# Fitting a minibinder to a helical patch on a MarR regulator

A phenylalanine, flanked in sequence by glutamates, marked one end of this site on the target, a bacterial DNA-binding transcriptional regulator of the MarR family. An 87-residue minibinder faced it with helices 2 and 4. All structures and binding effects here were computed, and none was measured.

Target sequence: MTQKIGLEHLLCFEVYAASHAFNKLYKPLLEPLGLTYPQYLVMVALWGRDGQSVSEIGAALELESSTLTPLIKRMEQAGLVQRQRDAEDERRVRVSLTDRGRALEAQAAHVPVCAGQATGLEFEQIEALRQQIADLRKALLARGDSAC

Starting binder: SSSEAVELVKAYIEKARKALEEKGNEEKAKYYIMLAANEVKKYPKEEREKAIKLIEEKIEEFKKSEDEEVRELFVSNLNKALALLKQ

The two are predicted to dock like this:
Amino acid sequence: MTQKIGLEHLLCFEVYAASHAFNKLYKPLLEPLGLTYPQYLVMVALWGRDGQSVSEIGAALELESSTLTPLIKRMEQAGLVQRQRDAEDERRVRVSLTDRGRALEAQAAHVPVCAGQATGLEFEQIEALRQQIADLRKALLARGDSAC
Amino acid sequence: SSSEAVELVKAYIEKARKALEEKGNEEKAKYYIMLAANEVKKYPKEEREKAIKLIEEKIEEFKKSEDEEVRELFVSNLNKALALLKQ
């Protein structure tokens, strides 16, 4: 009669637990590089396209500038990136890689492959799962005024 | 030779080549190249050095490719694989 609701039946809990599992997986991979997980994501964004503004990085990572600014400041203090005012808009801060930050890409190249191997999935299965999770995220964000 | 590490690298490079040349899938090609390096790390030193030599030979072969996309992707990512194996 009464439906039992256990944690293993909640989609939201599974996503929450999977996120924590990824953090546990990434921590030992990133520690030798001197990176936290959010810093790693910033580096990935910059390795893909250097010289982004803080707002562009925030949009890519779905993080607020208030969260990113102190994180990027610590990365600058560590010698990985540098900040400078945008030549065309002094209110914007551009973030670019230092030589050390650029060199770190090669040292981190194994990280995504190690994470992929830990899933136990083949490449196509990983990509399909990633796409399903991305579609879920987009659907949840599009329902900002959810009916319930 | 009949090295396990060498045969593993050959197989992954061929999967990467097919992914890029037949399907245009750069991300899959990069994934297989780095997967080869990660797997080779698990082998004894003698096997790893044979695989390193094969990778070096493959880099020189891909440098001669007339297809710029193939050349750039493979040379860049095989060098990253070497860096990982020589750490």

Each variant was built on and compared with the template, meaning the best design up to that point. Replacements always refer to the binder.

## Helix 2 and the surface around Gln117

N38R replaced an asparagine that hydrogen-bonded to target Gln117. It was predicted to be damaging. The binder could not be placed reliably, perhaps because arginine was too long for this spot.

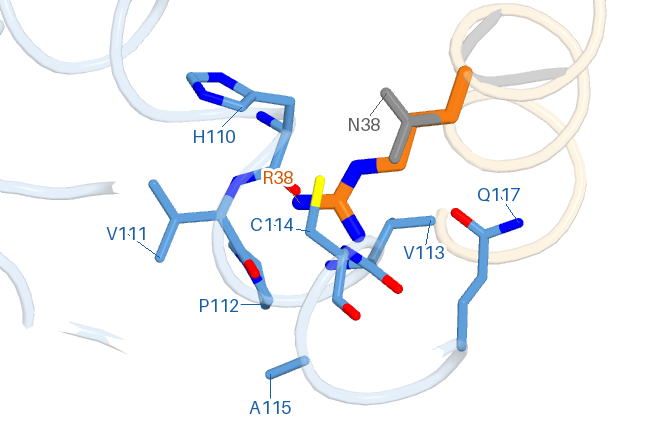
N38R overlaid on the template's pose, with the old side chain gray, the new one orange and target residues, including Val113, Cys114 and Gln117, blue. These views use one predicted model apiece and draw its polar contacts as dashes; the text follows the consensus of the predictions, so the two can differ.

Y31P+L35M changed a tyrosine resting on target Val113 and Phe123 and a leucine against Val113 and Gln117. Computed binding went down. No convincing arrangement emerged. Proline tends to disrupt helices, making it the likelier culprit, but neither replacement was tried alone.

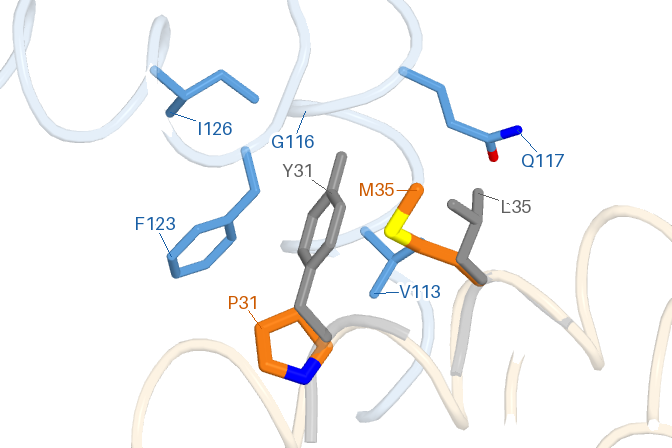
Y31P+L35M overlaid on the template's pose, near target Val113, Gln117 and Phe123.

Y32G removed a ring that only grazed target Glu122. The variant was expected to be a weaker binder, and its placement was uncertain. With so little contact at stake, flexible glycine may have acted by destabilizing helix 2.

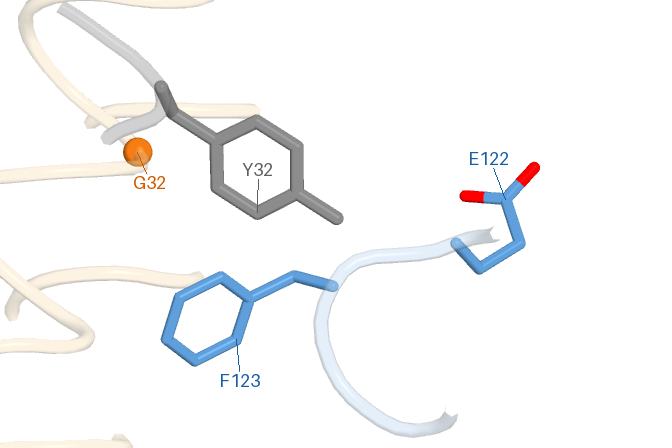
Y32G beside target Glu122 and Phe123.

## The face from Glu105 to Val113

L84H exchanged a helix 4 leucine lying against target His110. It was predicted to be advantageous and entered the template. Histidine kept that contact, and binder Met34 now reached His110 too. A flat, polar ring may have fitted the target's imidazole better.

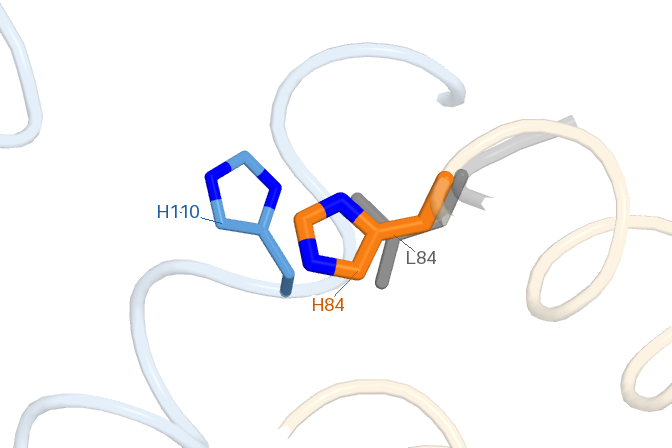
L84H beside target His110.

M34I+K80F replaced a methionine touching target Ala109, His110 and Val113, and a lysine that had initially paired with Glu105 but now leaned on Ala109. Computed binding went up, and both were kept. Ile34 retained the methionine's partners, Phe80 covered target Glu105, Ala106 and Ala109, and binder Ala83 met Ala106. Together they probably buried more nonpolar surface.

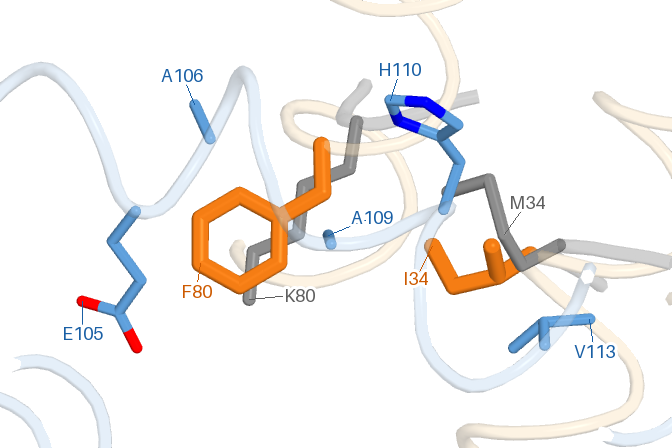
M34I+K80F with target Glu105, Ala106, Ala109, His110 and Val113.

Y31A cut the tyrosine spanning target Val113 and Phe123 down to a methyl group. This was predicted to be very harmful. No dependable bound structure resulted, suggesting that the ring anchored helix 2.

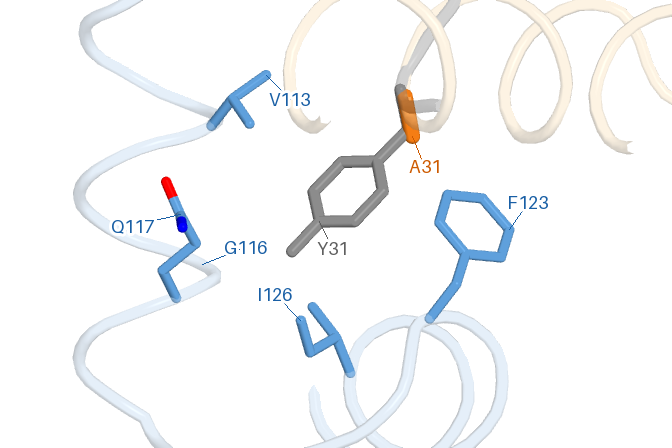
Y31A overlaid on the template's pose, near target Val113, Gln117 and Phe123.

K42S+F80R altered a helix 2 lysine brushing target Gln117 and the phenylalanine over Glu105, Ala106 and Ala109. Computed binding dropped sharply. Ser42 found no lasting partner, and Arg80 held only the alanines. Binder Glu39 lost its hydrogen bond to Gln117, and binder Lys28 and Ala83 stopped packing against Glu124 and Ala106, respectively. A charged group probably suited the alanine patch poorly, though serine may have contributed.

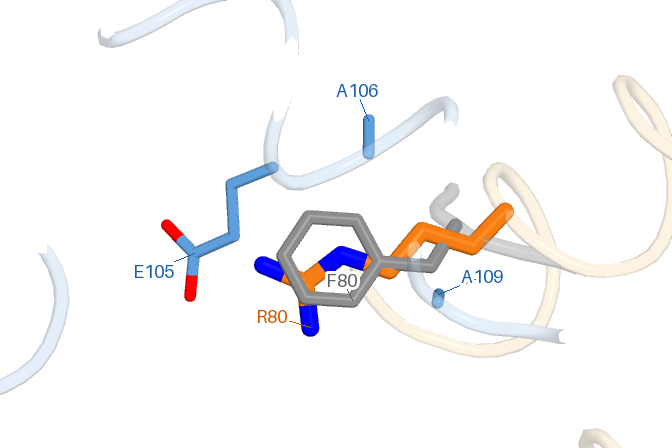
F80R with target Glu105, Ala106 and Ala109.

H84E put a carboxylate where histidine had met target His110. A much weaker binder was expected. Glu84 made no stable contact, binder Ile34 left Ala109 and His110, and binder Phe80 left Glu105. Glutamate may have preferred water, loosening the neighboring packing.

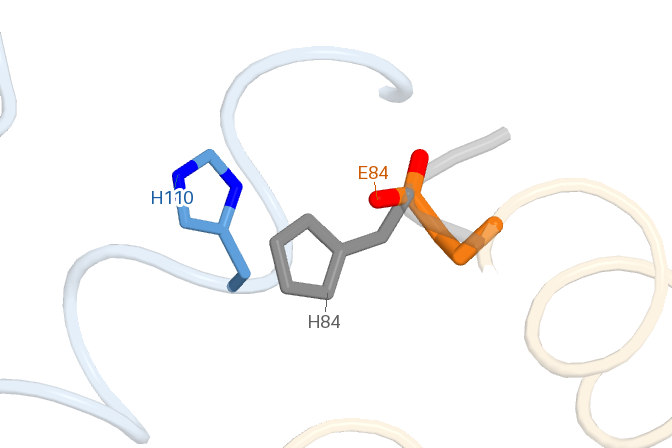
H84E beside target His110.

S76K lengthened a helix 4 serine that had no persistent contact with the target. The replacement was predicted to be helpful and was carried forward. Lys76 formed a salt bridge with target Glu105, apparently supplying the reach and charge that serine lacked.

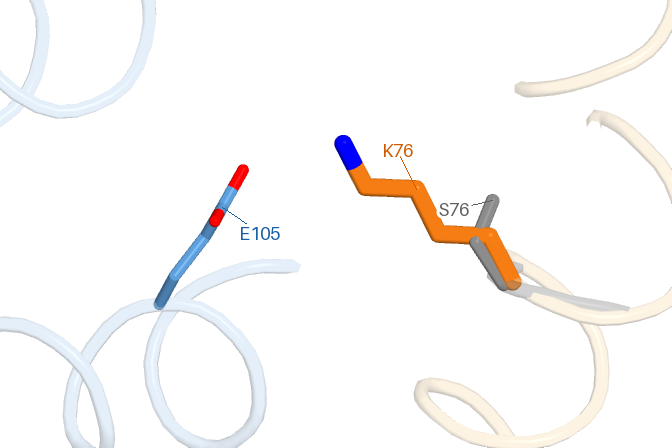
S76K beside target Glu105.

Y31L+K76R changed the tyrosine on target Val113 and Phe123 along with the lysine paired with Glu105. The combination was predicted to be severely damaging, and the binding geometry was left unresolved. Since arginine preserved the charge, losing the aromatic ring was the more plausible cause, although the effects were not separated.

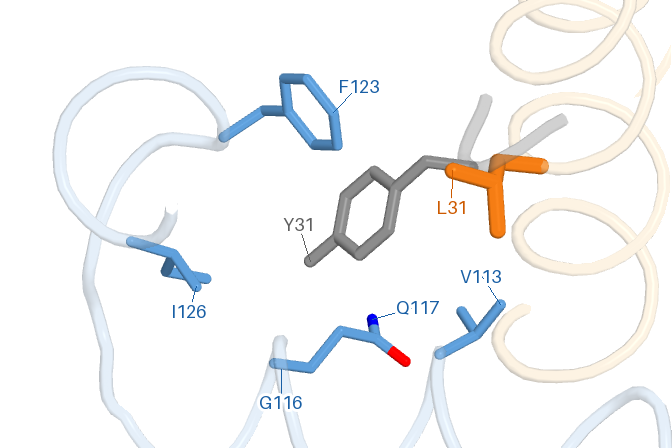
Y31L near target Val113, Gln117 and Phe123.

N38V+A83I replaced the asparagine bonded to target Gln117 and an alanine that by then only skimmed Ala106. Computed binding rose, and both joined the template. Val38 settled against target Val113 and Cys114, Ile83 lay on Ala106 and Gln107, and binder Tyr31 gained a hydrogen bond to Gln117. The pair seemed to add hydrophobic packing while still giving that glutamine a polar partner.

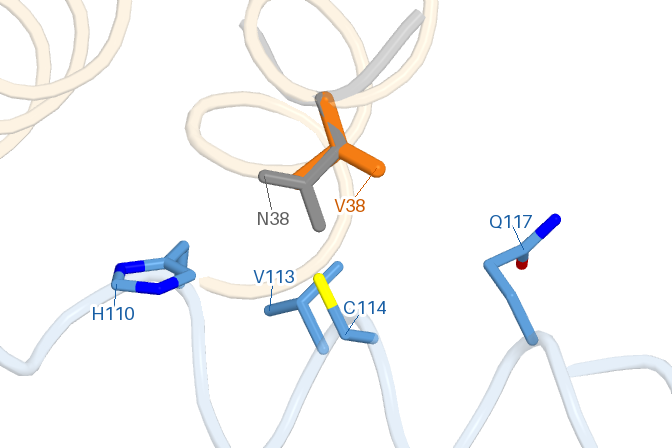
N38V with target His110, Val113, Cys114 and Gln117.

## The Phe123 end and the periphery

Y31W+F80I swapped the tyrosine contacting target Val113, Gln117 and Phe123, and the phenylalanine covering Glu105, Ala106 and Ala109. This variant was expected to bind more weakly. Trp31 kept the packing and reached target Ile126, but lacked the Gln117 hydrogen bond, while Ile80 touched only Ala106. In the binder, His84 gained a hydrogen bond to His110, but Lys76 lost its salt bridge and Ile34 left Ala109. The losses apparently outweighed the gains, and either replacement could have been responsible.

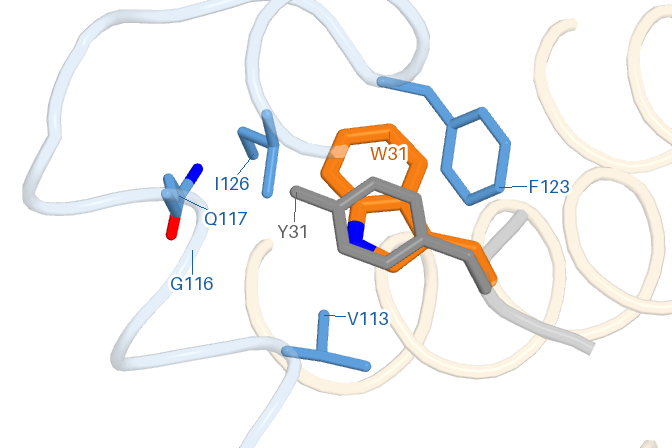
Y31W with target Val113, Gln117, Phe123 and Ile126.

K28E reversed the charge of a helix 2 lysine that lay against target Phe123 and Glu124 and formed a salt bridge with the latter. It was predicted to be tolerated, without a gain, so the template stayed. Glu28 still touched Phe123 but sat near the like charge of Glu124. Water may have screened the charges at this edge.

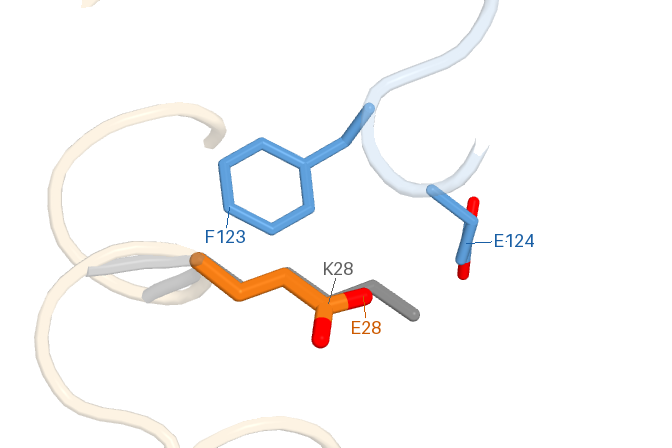
K28E beside target Phe123 and Glu124.

Y32K replaced the tyrosine lightly touching target Glu122 and Phe123. Computed binding was essentially unchanged, and tyrosine was retained. Lys32 merely brushed Glu122. Given the glycine result, this position seemed to need a helix-compatible residue more than a ring.

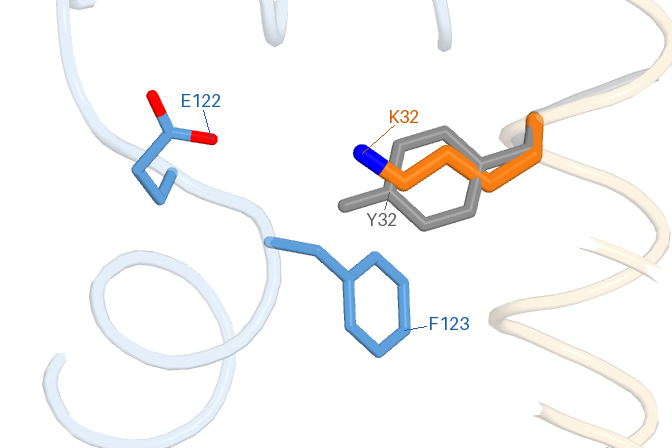
Y32K beside target Glu122 and Phe123.

I52M changed a helix 3 residue with no regular target partner. It was predicted to be harmless but offered no advantage and was not adopted. Methionine also stayed out of the interface, which probably explained the indifference.

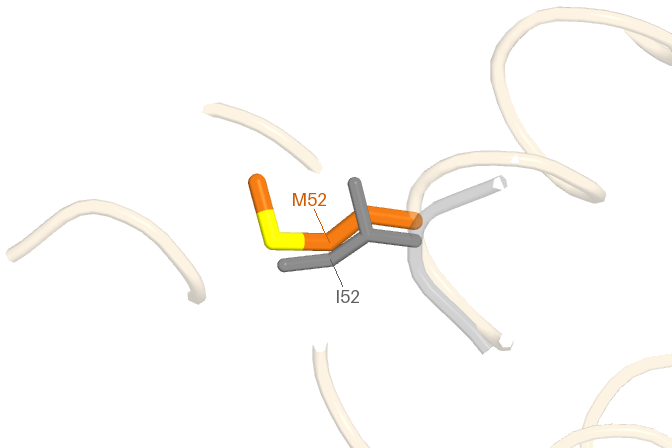
I52M, with no target residue close enough to draw.

## The center around His110 and Val113

I34L+H84Q altered the isoleucine on target Ala109, His110 and Val113, and the histidine on His110. The pair was predicted to be harmful. Gln84 packed against His110 and hydrogen-bonded to it and to the target backbone at Ala106 and Gln107. However, Leu34 lost His110 and binder Ile83 lost Gln107. New hydrogen bonds must displace bonds to water, so they may not have repaid the lost packing.

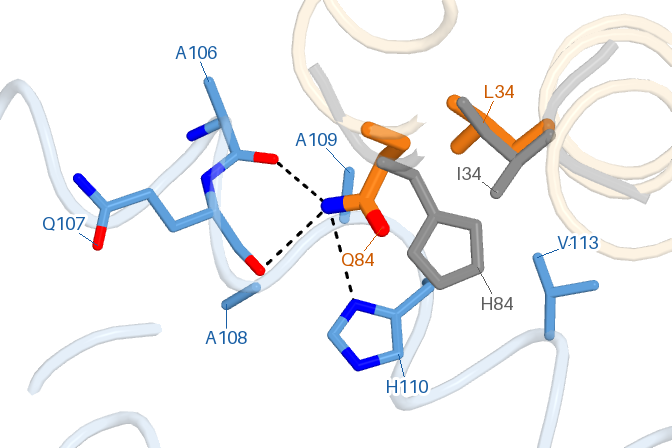
I34L+H84Q with target Ala106, Gln107, Ala109, His110 and Val113.

L35Q+H84I replaced the leucine against target Val113 and Gln117, plus the histidine against His110. Computed binding fell. Gln35 kept only Val113, and Ile84 still met His110. Elsewhere in the binder, Tyr31 lost its Gln117 hydrogen bond, Ile34 left His110 and Ile83 left Gln107. Either replacement might have shifted the fit of both helices.

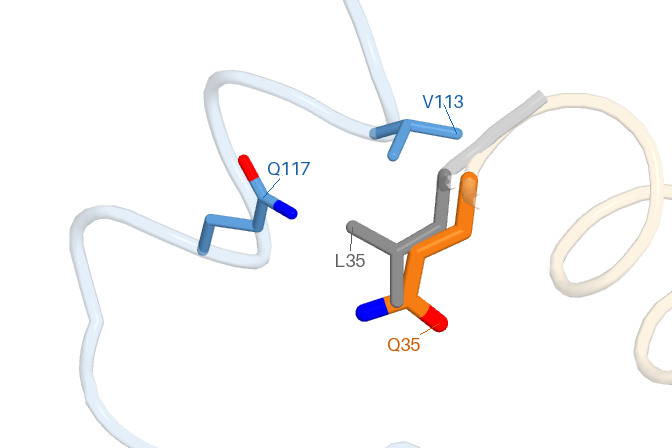
L35Q beside target Val113 and Gln117.

Y31A was repeated on this template, where the tyrosine hydrogen-bonded to target Gln117 as well as covering Val113 and Phe123. Again, a far weaker binder was expected. Ala31 touched only Phe123, and the contacts added elsewhere apparently could not compensate for the missing ring.

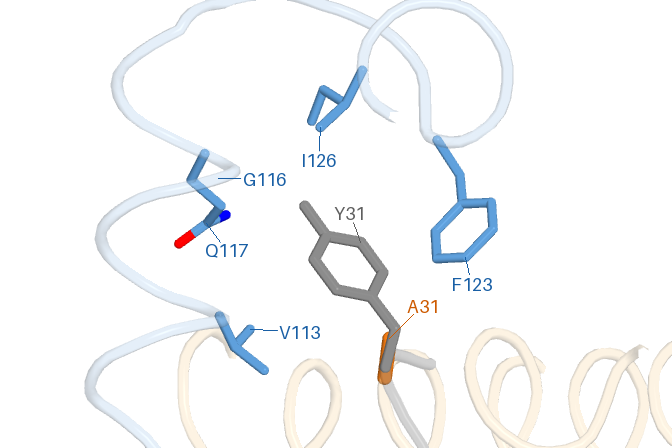
Y31A near target Val113, Gln117 and Phe123.

## The interface as a whole

The best design carried M34I+N38V+S76K+K80F+A83I+L84H. It was predicted to bind far better than the starting design, with a confidently modelled interface.

Final binder: SSSEAVELVKAYIEKARKALEEKGNEEKAKYYIILAAVEVKKYPKEEREKAIKLIEEKIEEFKKSEDEEVRELFVKNLNFALIHLKQ

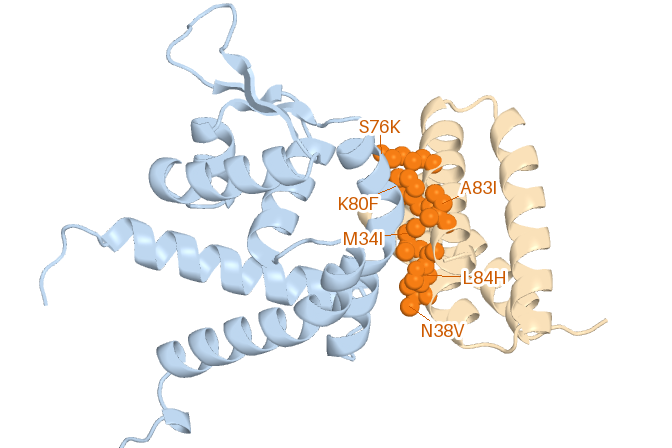
The final complex, with the target pale blue, the binder pale orange and side chains that differ from the start as orange spheres.

On binder helix 2, the predictions favored tyrosine at 31, with its ring across target Val113 and Phe123 and a hydrogen bond to Gln117. Aliphatic Ile34, Leu35 and Val38 completed the cover around Val113. On helix 4, they favored aromatic Phe80 over the target's alanines, hydrophobic Ile83 by Ala106 and Gln107, His84 against His110, and positive Lys76 opposite Glu105. Support for the residues at 34, 35, 38, 80 and 83 came from paired replacements, so their individual shares remained uncertain.

Binder positions 28, 32 and 52 allowed some variation. The predictions argued against removing the ring at 31, putting proline or glycine into helix 2, and introducing the charges tried within the packed face: arginine at 38 or 80, and glutamate at 84.